The target is a PqqD family protein from Deinococcus: MTRRCLRGASIVCGMDTKMIWTTTPEVMATELPDAVVILDEGGEMYQLSGVARAIWLALPADLETLTATVTAQFEVGVQAAQADISAFLSEMTQKGLLTQSG

The starting binder is an antibody Fv: VH: QVQLVQSGAEVKKPGASVKVSCKASGYTSTNYAISWVRQAPGQGIEWMGWIIPNTGTTNYAQKVQGRVTMTTDRSTSTAYMDLRSLRSDDTAVYYCAREESDSRFLIRINSEEMVWGQGTTVTVSS VL: DVVMTQSPLSLPVTLGQPASISCRSSQSLDPYENLSLLNWFQQRPGQSPRRLIYKYSKRASGVPDRFSGSGSGTDFTLKISRVEAEDVGFYYCMQLSITPSTFGGGTKVEIK

In silico complex, binder last:
Amino acid sequence: MTRRCLRGASIVCGMDTKMIWTTTPEVMATELPDAVVILDEGGEMYQLSGVARAIWLALPADLETLTATVTAQFEVGVQAAQADISAFLSEMTQKGLLTQSG
Amino acid sequence: QVQLVQSGAEVKKPGASVKVSCKASGYTSTNYAISWVRQAPGQGIEWMGWIIPNTGTTNYAQKVQGRVTMTTDRSTSTAYMDLRSLRSDDTAVYYCAREESDSRFLIRINSEEMVWGQGTTVTVSS
Amino acid sequence: DVVMTQSPLSLPVTLGQPASISCRSSQSLDPYENLSLLNWFQQRPGQSPRRLIYKYSKRASGVPDRFSGSGSGTDFTLKISRVEAEDVGFYYCMQLSITPSTFGGGTKVEIK
């Protein structure tokens, strides 16, 4: 039995000159006041908080949008925010929790 | 290997506060979560909440919301659970527990490995 | 919150005999069909809890193979195939499938 992705690739509707990050279809997420708890297809359960929570809840998005999201909510400079966002996106993609297109 | 050592037993009067410490030693990572649970005499384990030291994020069980504050001191690798307005039904053994992670962003909650402290007995009586 | 109900509350057993502990949840724990996040913990007298089983059926590292877990949906079972003296203590189920995480009330295993 396969899990159905309810979030389609809505970002593929035209130009692909921008990198867009989306959550992997089989991942389930529950939003809490200070965290997001995610459950992947293999049954691994993770907790995201702080900046990681903010990035997750803003997906799908490109780096520019995520940077704006983080700097609006946290006292961090643009360069520091982009470093955190890039590291987050890389790690989550490597773990199969996000996909990218562009 | 991480080891968790908790502060010693405490006897308190109703209305007082207690602050239990949980010091990690041995191998430590920069990203982990500390959970706090308690066990009243003759009863099962009750989850109280967790804290993520790297972000300061907390999540408290509804039953203790408003009376509990969880904090950390990263310079000493010590977590604290402060429970206020103590009642006799707060008498319990309090445990900290933690899972290590090599991620700045993810805390694995359901892994095969979890480390527990030895427990701290808190007695609330007049 | 999800209520976890254990039975029996007290389980006297004979050394070398099998033991079985039941845990029932007030809601199904299968958000991903057959991926129930149910743990079993052992608490020996005077010791901290230790994880025996995670993901309802997987033994944690260092746990003897006489311990096994099974179940799905709302009904879960911990079995000890041959009880040994060191198995005395309390056993708890805990679910992580539905936030907040919740524990069962415990089962005391005693040997005569």

The site of interest spans target strands, including M28, V37, L39 and the run from G43 to L48, and a helical surface bearing F88, E91, M92 and K95. Target residues have no prefix, while H: and L: mark the binder's heavy and light chains, each numbered sequentially. All structures and binding outcomes here are computed, and none has been tested by experiment.

Each candidate adds substitutions to the baseline, the best design so far. The first baseline is the starting Fv, which cannot be placed reliably on the target.

## Candidate 1

The H:T57E/R108S/N110H variant should bind less tightly than the baseline in the prediction. It adds a negative charge to CDR-H2 and removes a positive one from CDR-H3, but no dependable contacts explain the decline.

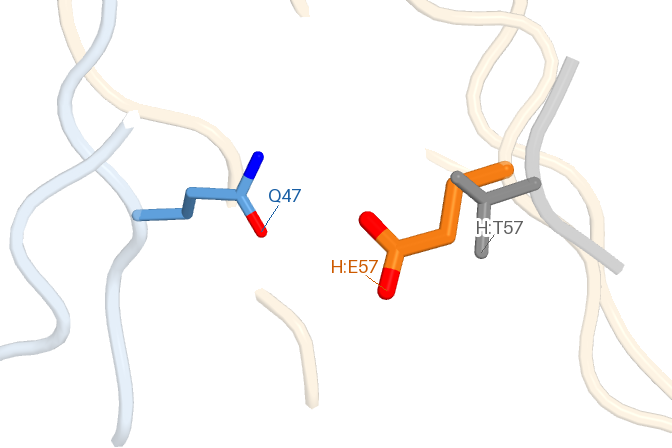
H:T57E near Q47, with the old binder overlaid on the new pose, the old side chain gray, the new one orange and the target blue. Throughout, dashed lines are the polar contacts of just the one model drawn; some don't hold up in repeat predictions, and the text doesn't count them.

## Candidate 2

Following L:P31V/Y32P/L35W, predicted binding is essentially unaltered. Moving a proline along CDR-L1 and adding tryptophan leaves the binder's placement unresolved, and the baseline stays.

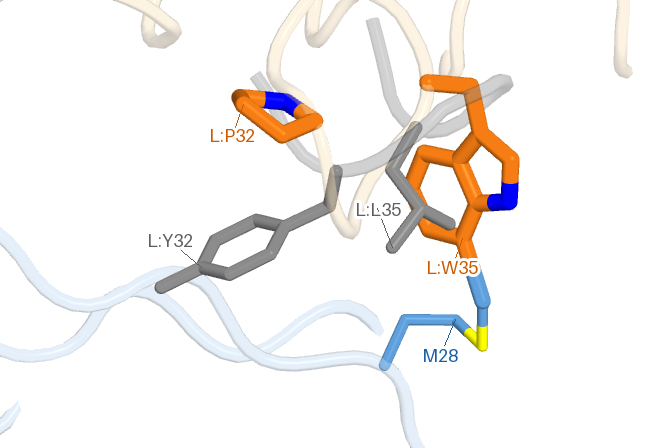
L:Y32P/L35W near M28, with the old binder overlaid on the new pose.

## Candidate 3

When H:I52G/F105Y with L:Y32S is modeled, the complex is destabilized. Two large side chains shrink and a phenyl ring gains a hydroxyl, but the geometry is too uncertain to identify a cause.

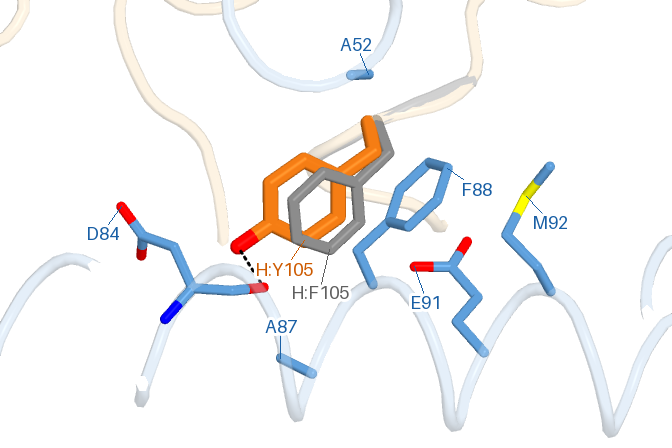
H:F105Y with A52, A87, F88 and E91.

## Candidate 4

Computationally, the binder carrying H:R108K and L:K55R binds comparably to the baseline. Both substitutions preserve positive charge, no clear binding mode emerges, and neither is kept.

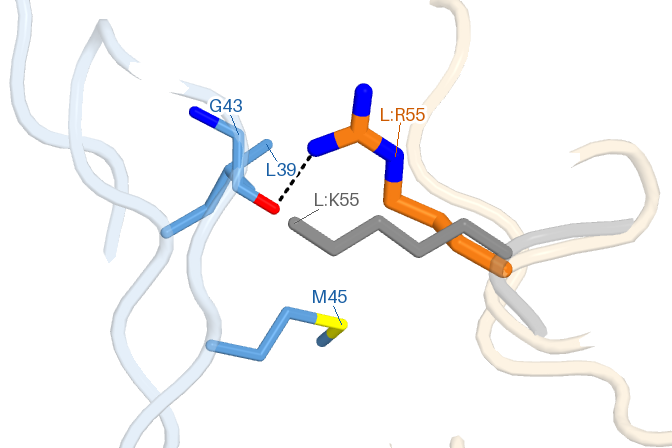
L:K55R near L39, G43 and M45, with the old binder overlaid on the new pose.

## Candidate 5

Given H:R104K and L:L35F, the binder is expected to bind much as before. One position stays basic and the other hydrophobic. The complex remains ill defined, and the starting Fv is still the baseline.

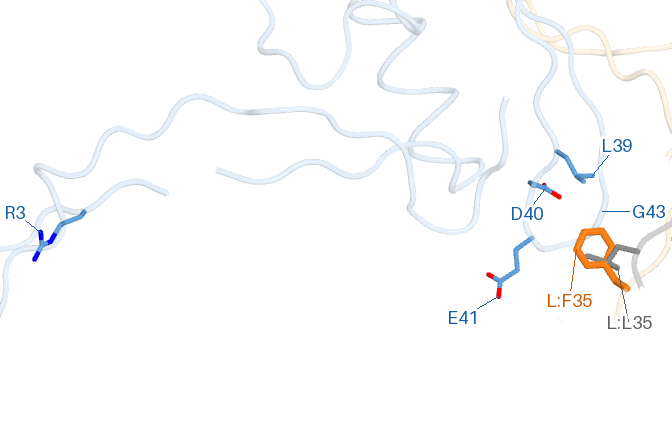
L:L35F with L39, D40, E41 and G43.

## Candidate 6

For H:S103T/N110S with L:P100S, the prediction is strongly favorable, making this the new baseline. The binder now has a well-defined position, yet H:T103 only grazes E91 and K95, H:S110 only brushes E44 and M45, and L:S100 has no lasting contact. The substitutions may act through loop shape, though none can be credited alone.

Their neighbors form the interface. H:I107 and H:I109 make main-chain hydrogen bonds with Q47 and M45, as paired β-strands do. H:F105 and H:L106 reach the helical surface, while CDR-L1 covers the strands around L39.

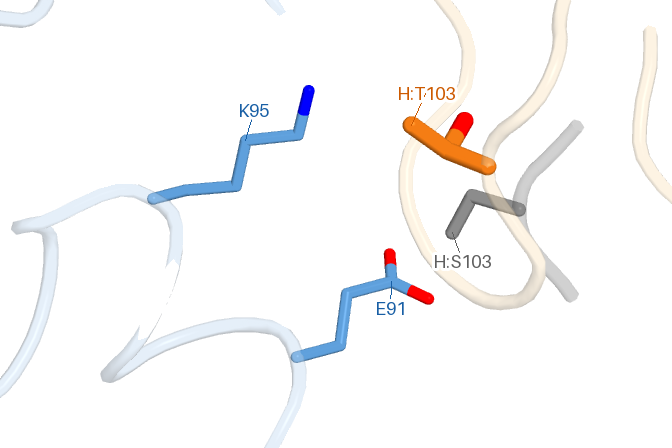
H:S103T with E91 and K95.

## Candidate 7

The variant combining H:T57S/F105L and L:Y32M is predicted to bind far less tightly, and its placement becomes unreliable. In the baseline, H:T57 touches D34, H:F105 rests against A52, A87, F88 and E91, and L:Y32 contacts M28 and L39 while hydrogen-bonding to the E41 backbone. Leucine and methionine remain hydrophobic, so the missing rings or tyrosine hydroxyl may matter.

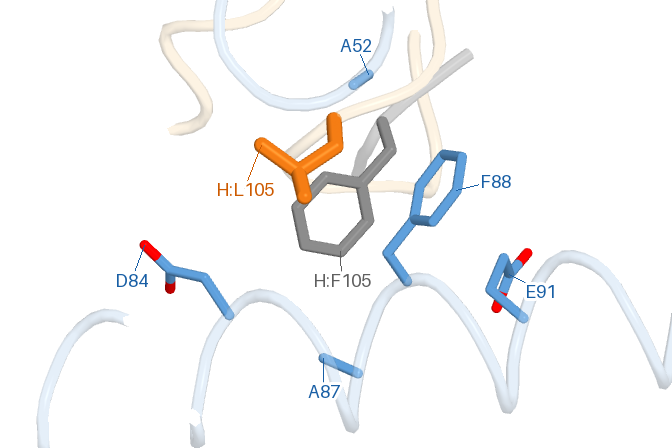
H:F105L with A52, A87, F88 and E91.

## Candidate 8

Following H:L106K/I107T/I109L and L:Y32T, predicted binding is sharply reduced, with no settled complex. H:L106 ordinarily sits among Y46, L48, M92, K95 and L97. Lysine would bring charge into this largely nonpolar pocket, beside another lysine. That is a plausible cause, although both strand-pairing isoleucines and the L:Y32 ring change too.

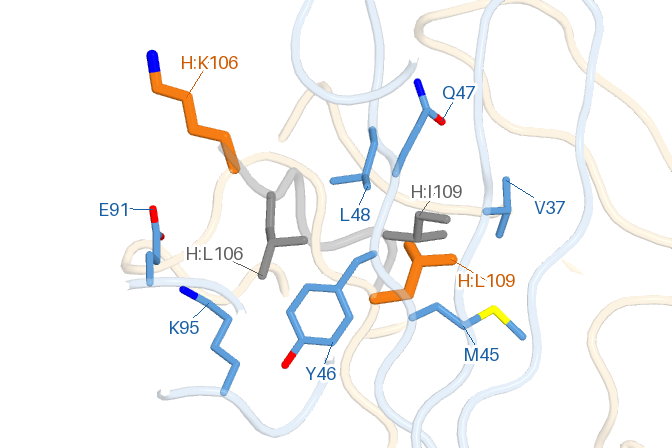
H:L106K/I109L with M45, Y46, Q47, L48 and K95.

## Candidate 9

When L:P31K/L35I is modeled, the complex is destabilized. L:P31 lies against L39, whereas lysine finds no stable partner. L:I35 keeps M45 but exchanges V37 and L39 for M28. L:Y32 also leaves L39, suggesting that the loop covers this hydrophobic patch less well. Farther away, H:T57 loses D34 and H:L106 loses K95.

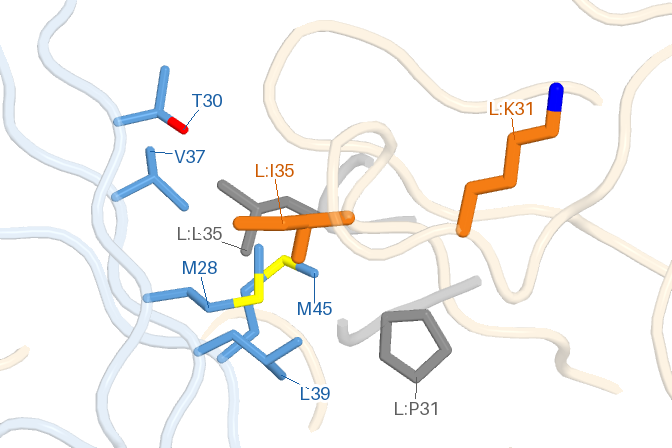
L:P31K/L35I with M28, V37, L39 and M45.

## Candidate 10

Computationally, H:I52N/R104P/R108N compares very unfavorably with the baseline and has no trustworthy placement. It replaces the isoleucine touching Q47 and removes the arginines behind the H:R104–D84 and H:R108–E44 salt bridges. Proline also constrains the backbone where H:R104 hydrogen-bonds to E91. Lost charge pairing and altered loop geometry could both contribute.

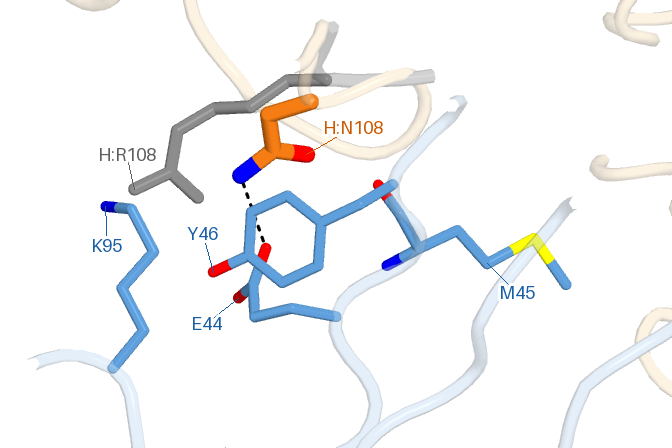
H:R108N with E44, M45, Y46 and K95.

## Candidate 11

Given H:T103V and L:L35F/I98L, the binder is expected to bind worse. Yet H:V103 sits more closely against E91 and K95, L:F35 adds M28, A29 and T30 to leucine's contacts, and L:L98 adds V37 to T30 and L32. These contacts do not explain the decline: touching more of the target need not mean fitting it better.

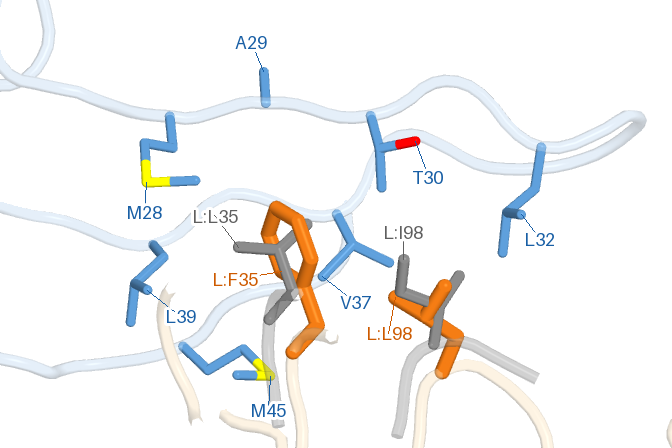
L:L35F/I98L with M28, T30, L32, V37, L39 and M45.

## Candidate 12

For H:L106I with L:L37F, the prediction is favorable, and both enter the baseline. H:I106 retains Y46, L48, M92 and K95, giving up L97 and a backbone hydrogen bond to E91. L:F37 meets M45 as leucine did, and an aromatic ring may better suit methionine's polarizable sulfur.

Elsewhere, H:T103 settles against K95, H:R108 hydrogen-bonds to Y46 and L:L35 reaches T30, while the H:T57–D34 contact and L:Y32–E41 hydrogen bond disappear. The gain may reflect this broader adjustment, and neither substitution is tested alone.

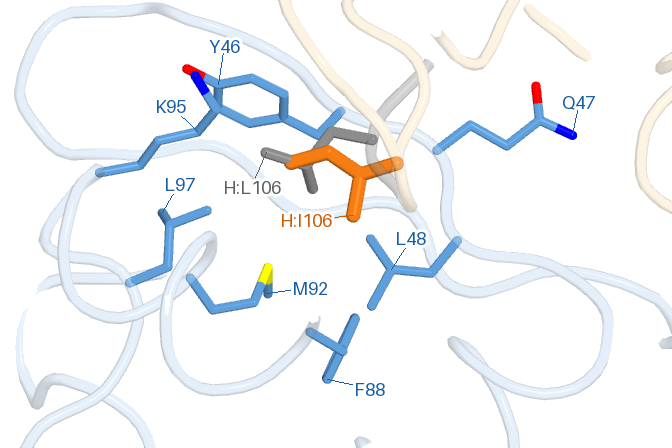
H:L106I with Y46, L48, M92, K95 and L97.

## Candidate 13

The variant combining H:F105L and L:P31D/L35W/S36K is predicted to bind far less tightly, with no definite orientation. As in candidate 7, a large loss accompanies removal of the ring beside F88, again among other changes. Here aspartate replaces the proline on L39, lysine appears near M45, and tryptophan may crowd the surface formed by T30, V37 and M45.

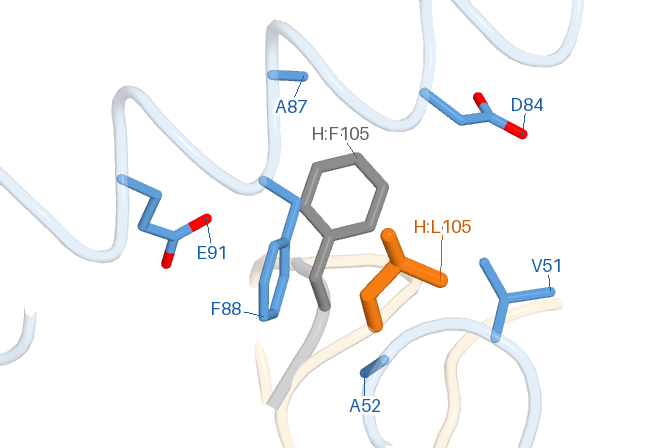
H:F105L with D84, A87, F88 and E91.

## Candidate 14

Following H:S101E/R108L and L:Y32V, modeled binding is greatly reduced. H:L108 still touches Y46 but cannot reproduce arginine's hydrogen bond to it or salt bridge with E44. L:V32 keeps M28 but loses L39, and H:T103 leaves K95.

There are gains: H:E101 forms a salt bridge with K95 where serine had no regular partner, and H:S110 pairs with the M45 backbone. These apparently cannot offset the losses.

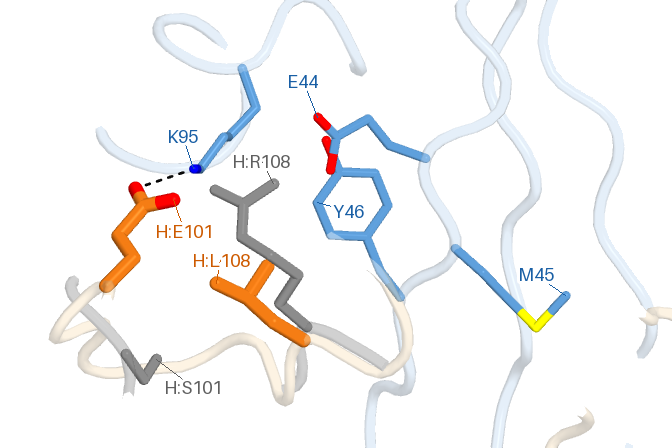
H:S101E/R108L with E44, M45, Y46 and K95.

## Candidate 15

When H:T55N/S110T with L:L29I/Y56F is modeled, the complex is stabilized, and this becomes the baseline. H:N55 hydrogen-bonds to S49, which threonine only skimmed. H:T110, unlike the serine before it, hydrogen-bonds to E44 and the M45 backbone and rests against M45. Threonine keeps the hydroxyl and adds a methyl group that may help orient it.

Neither light-chain position engages the target steadily before or after. The heavy-chain changes therefore offer the likelier explanation, although their effects are not isolated.

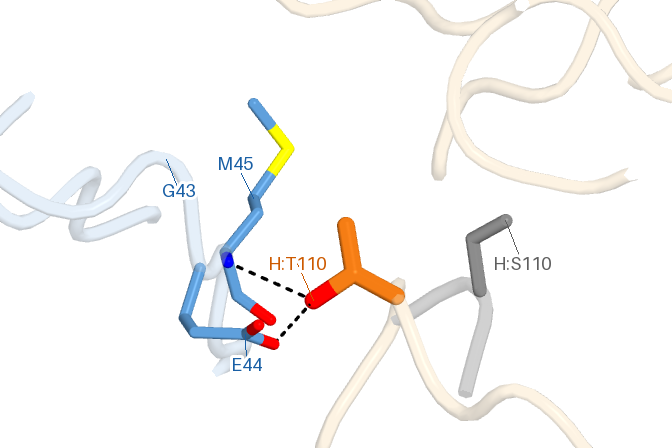
H:S110T with G43, E44 and M45.

## Candidate 16

Computationally, the binder carrying H:I107V/R108W/I109V binds much less favorably than the baseline. H:V107 retains its main-chain bond to Q47. However, H:W108 trades arginine's E44 and Y46 interactions for M45 and the Q47 backbone, while H:V109 loses its pairing with M45 and meets E44 and Y46.

This exchange of partners suggests that the strand has slipped out of register. H:R104 gains a salt bridge with D84, but H:D102 loses its bridge with K95 and H:I106 leaves L48.

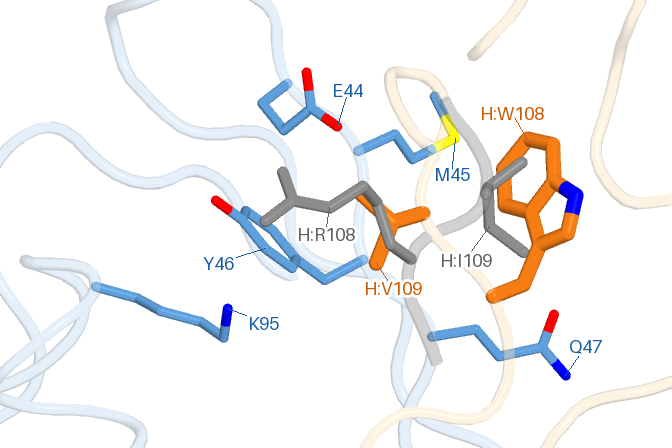
H:R108W/I109V with E44, M45, Y46 and Q47.

## Candidate 17

Given H:I107K/I109T/T110I and L:F37W, the binder is expected to bind far worse, and its position becomes uncertain. The strand-pairing isoleucines turn charged or polar, H:T110 loses its hydroxyl, and a larger ring replaces L:F37 against M45. Any of these could disturb the fit along the target strand.

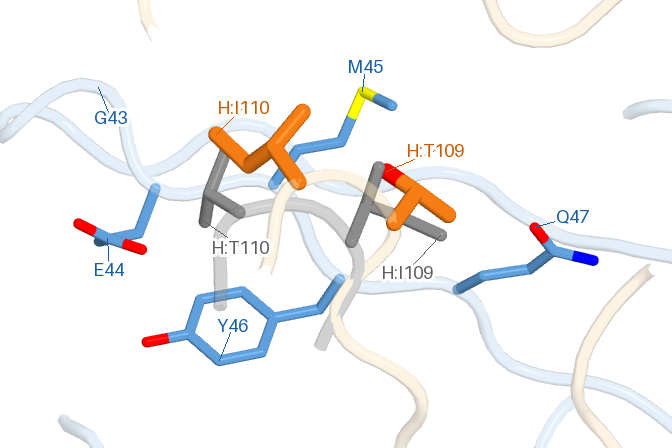
H:I109T/T110I with E44, M45, Y46 and Q47.

## Candidate 18

For H:D102W/F105R with L:S36V/I98N, the prediction is strongly unfavorable, with no dependable complex. Tryptophan cannot preserve the H:D102–K95 salt bridge, arginine brings charge where H:F105 meets A87 and F88, and asparagine is polar where L:I98 meets L32 and V37. L:S36 has no persistent contact to lose, so the other mismatches seem the likelier causes.

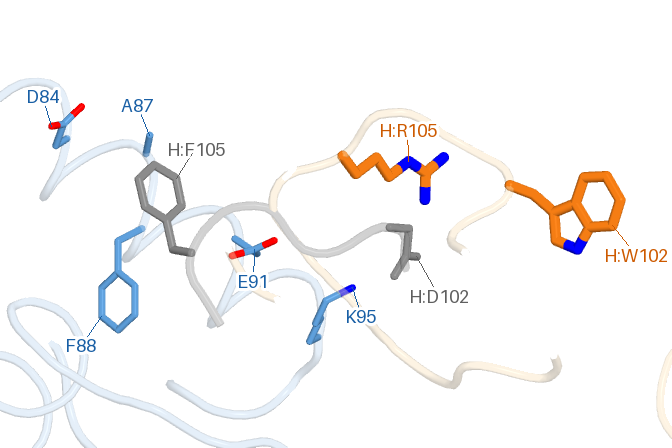
H:D102W/F105R near A87, F88, E91 and K95, with the variant overlaid on the earlier design's pose.

## The resulting design

Candidate 15 is best overall, with far better predicted binding than the start. It carries H:T55N/S103T/L106I/N110T and L:L29I/L37F/Y56F/P100S, accumulated through candidates 6, 12 and 15.

Its sequence is: VH: QVQLVQSGAEVKKPGASVKVSCKASGYTSTNYAISWVRQAPGQGIEWMGWIIPNNGTTNYAQKVQGRVTMTTDRSTSTAYMDLRSLRSDDTAVYYCAREESDTRFIIRITSEEMVWGQGTTVTVSS VL: DVVMTQSPLSLPVTLGQPASISCRSSQSIDPYENLSFLNWFQQRPGQSPRRLIYKFSKRASGVPDRFSGSGSGTDFTLKISRVEAEDVGFYYCMQLSITSSTFGGGTKVEIK

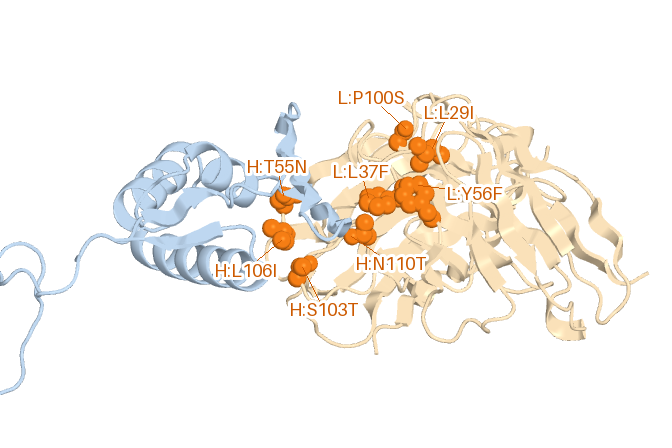
The final complex, with the target pale blue, the binder pale orange and side chains that differ from the start as orange spheres.

The predictions favor a CDR-H3 that pairs with the target backbone at M45 and Q47, using isoleucines at H:107 and H:109. Between them, H:R108 engages E44 and Y46, and the small hydroxyl-bearing H:T110 extends the hydrogen bonding. On the helical side, the favored arrangement puts an aromatic ring at H:105 against A87 and F88, and a branched hydrophobe at H:106 among Y46, L48 and M92.

Around this core, the best model pairs H:D102 with K95, L:K55 with E44 and H:N55 with S49. The light chain supplies nonpolar cover: L:P31 and L:Y32 on L39, L:L35 on T30, V37 and M45, L:F37 on M45, and L:I98 on L32 and V37.

Because substitutions come in groups, preferences at single positions remain inferences. With that limit, the predictions argue against placing charge on the hydrophobic patches, removing the H:F105 or L:Y32 rings, replacing H:R108 with a neutral residue, or enlarging a side chain merely to add contacts.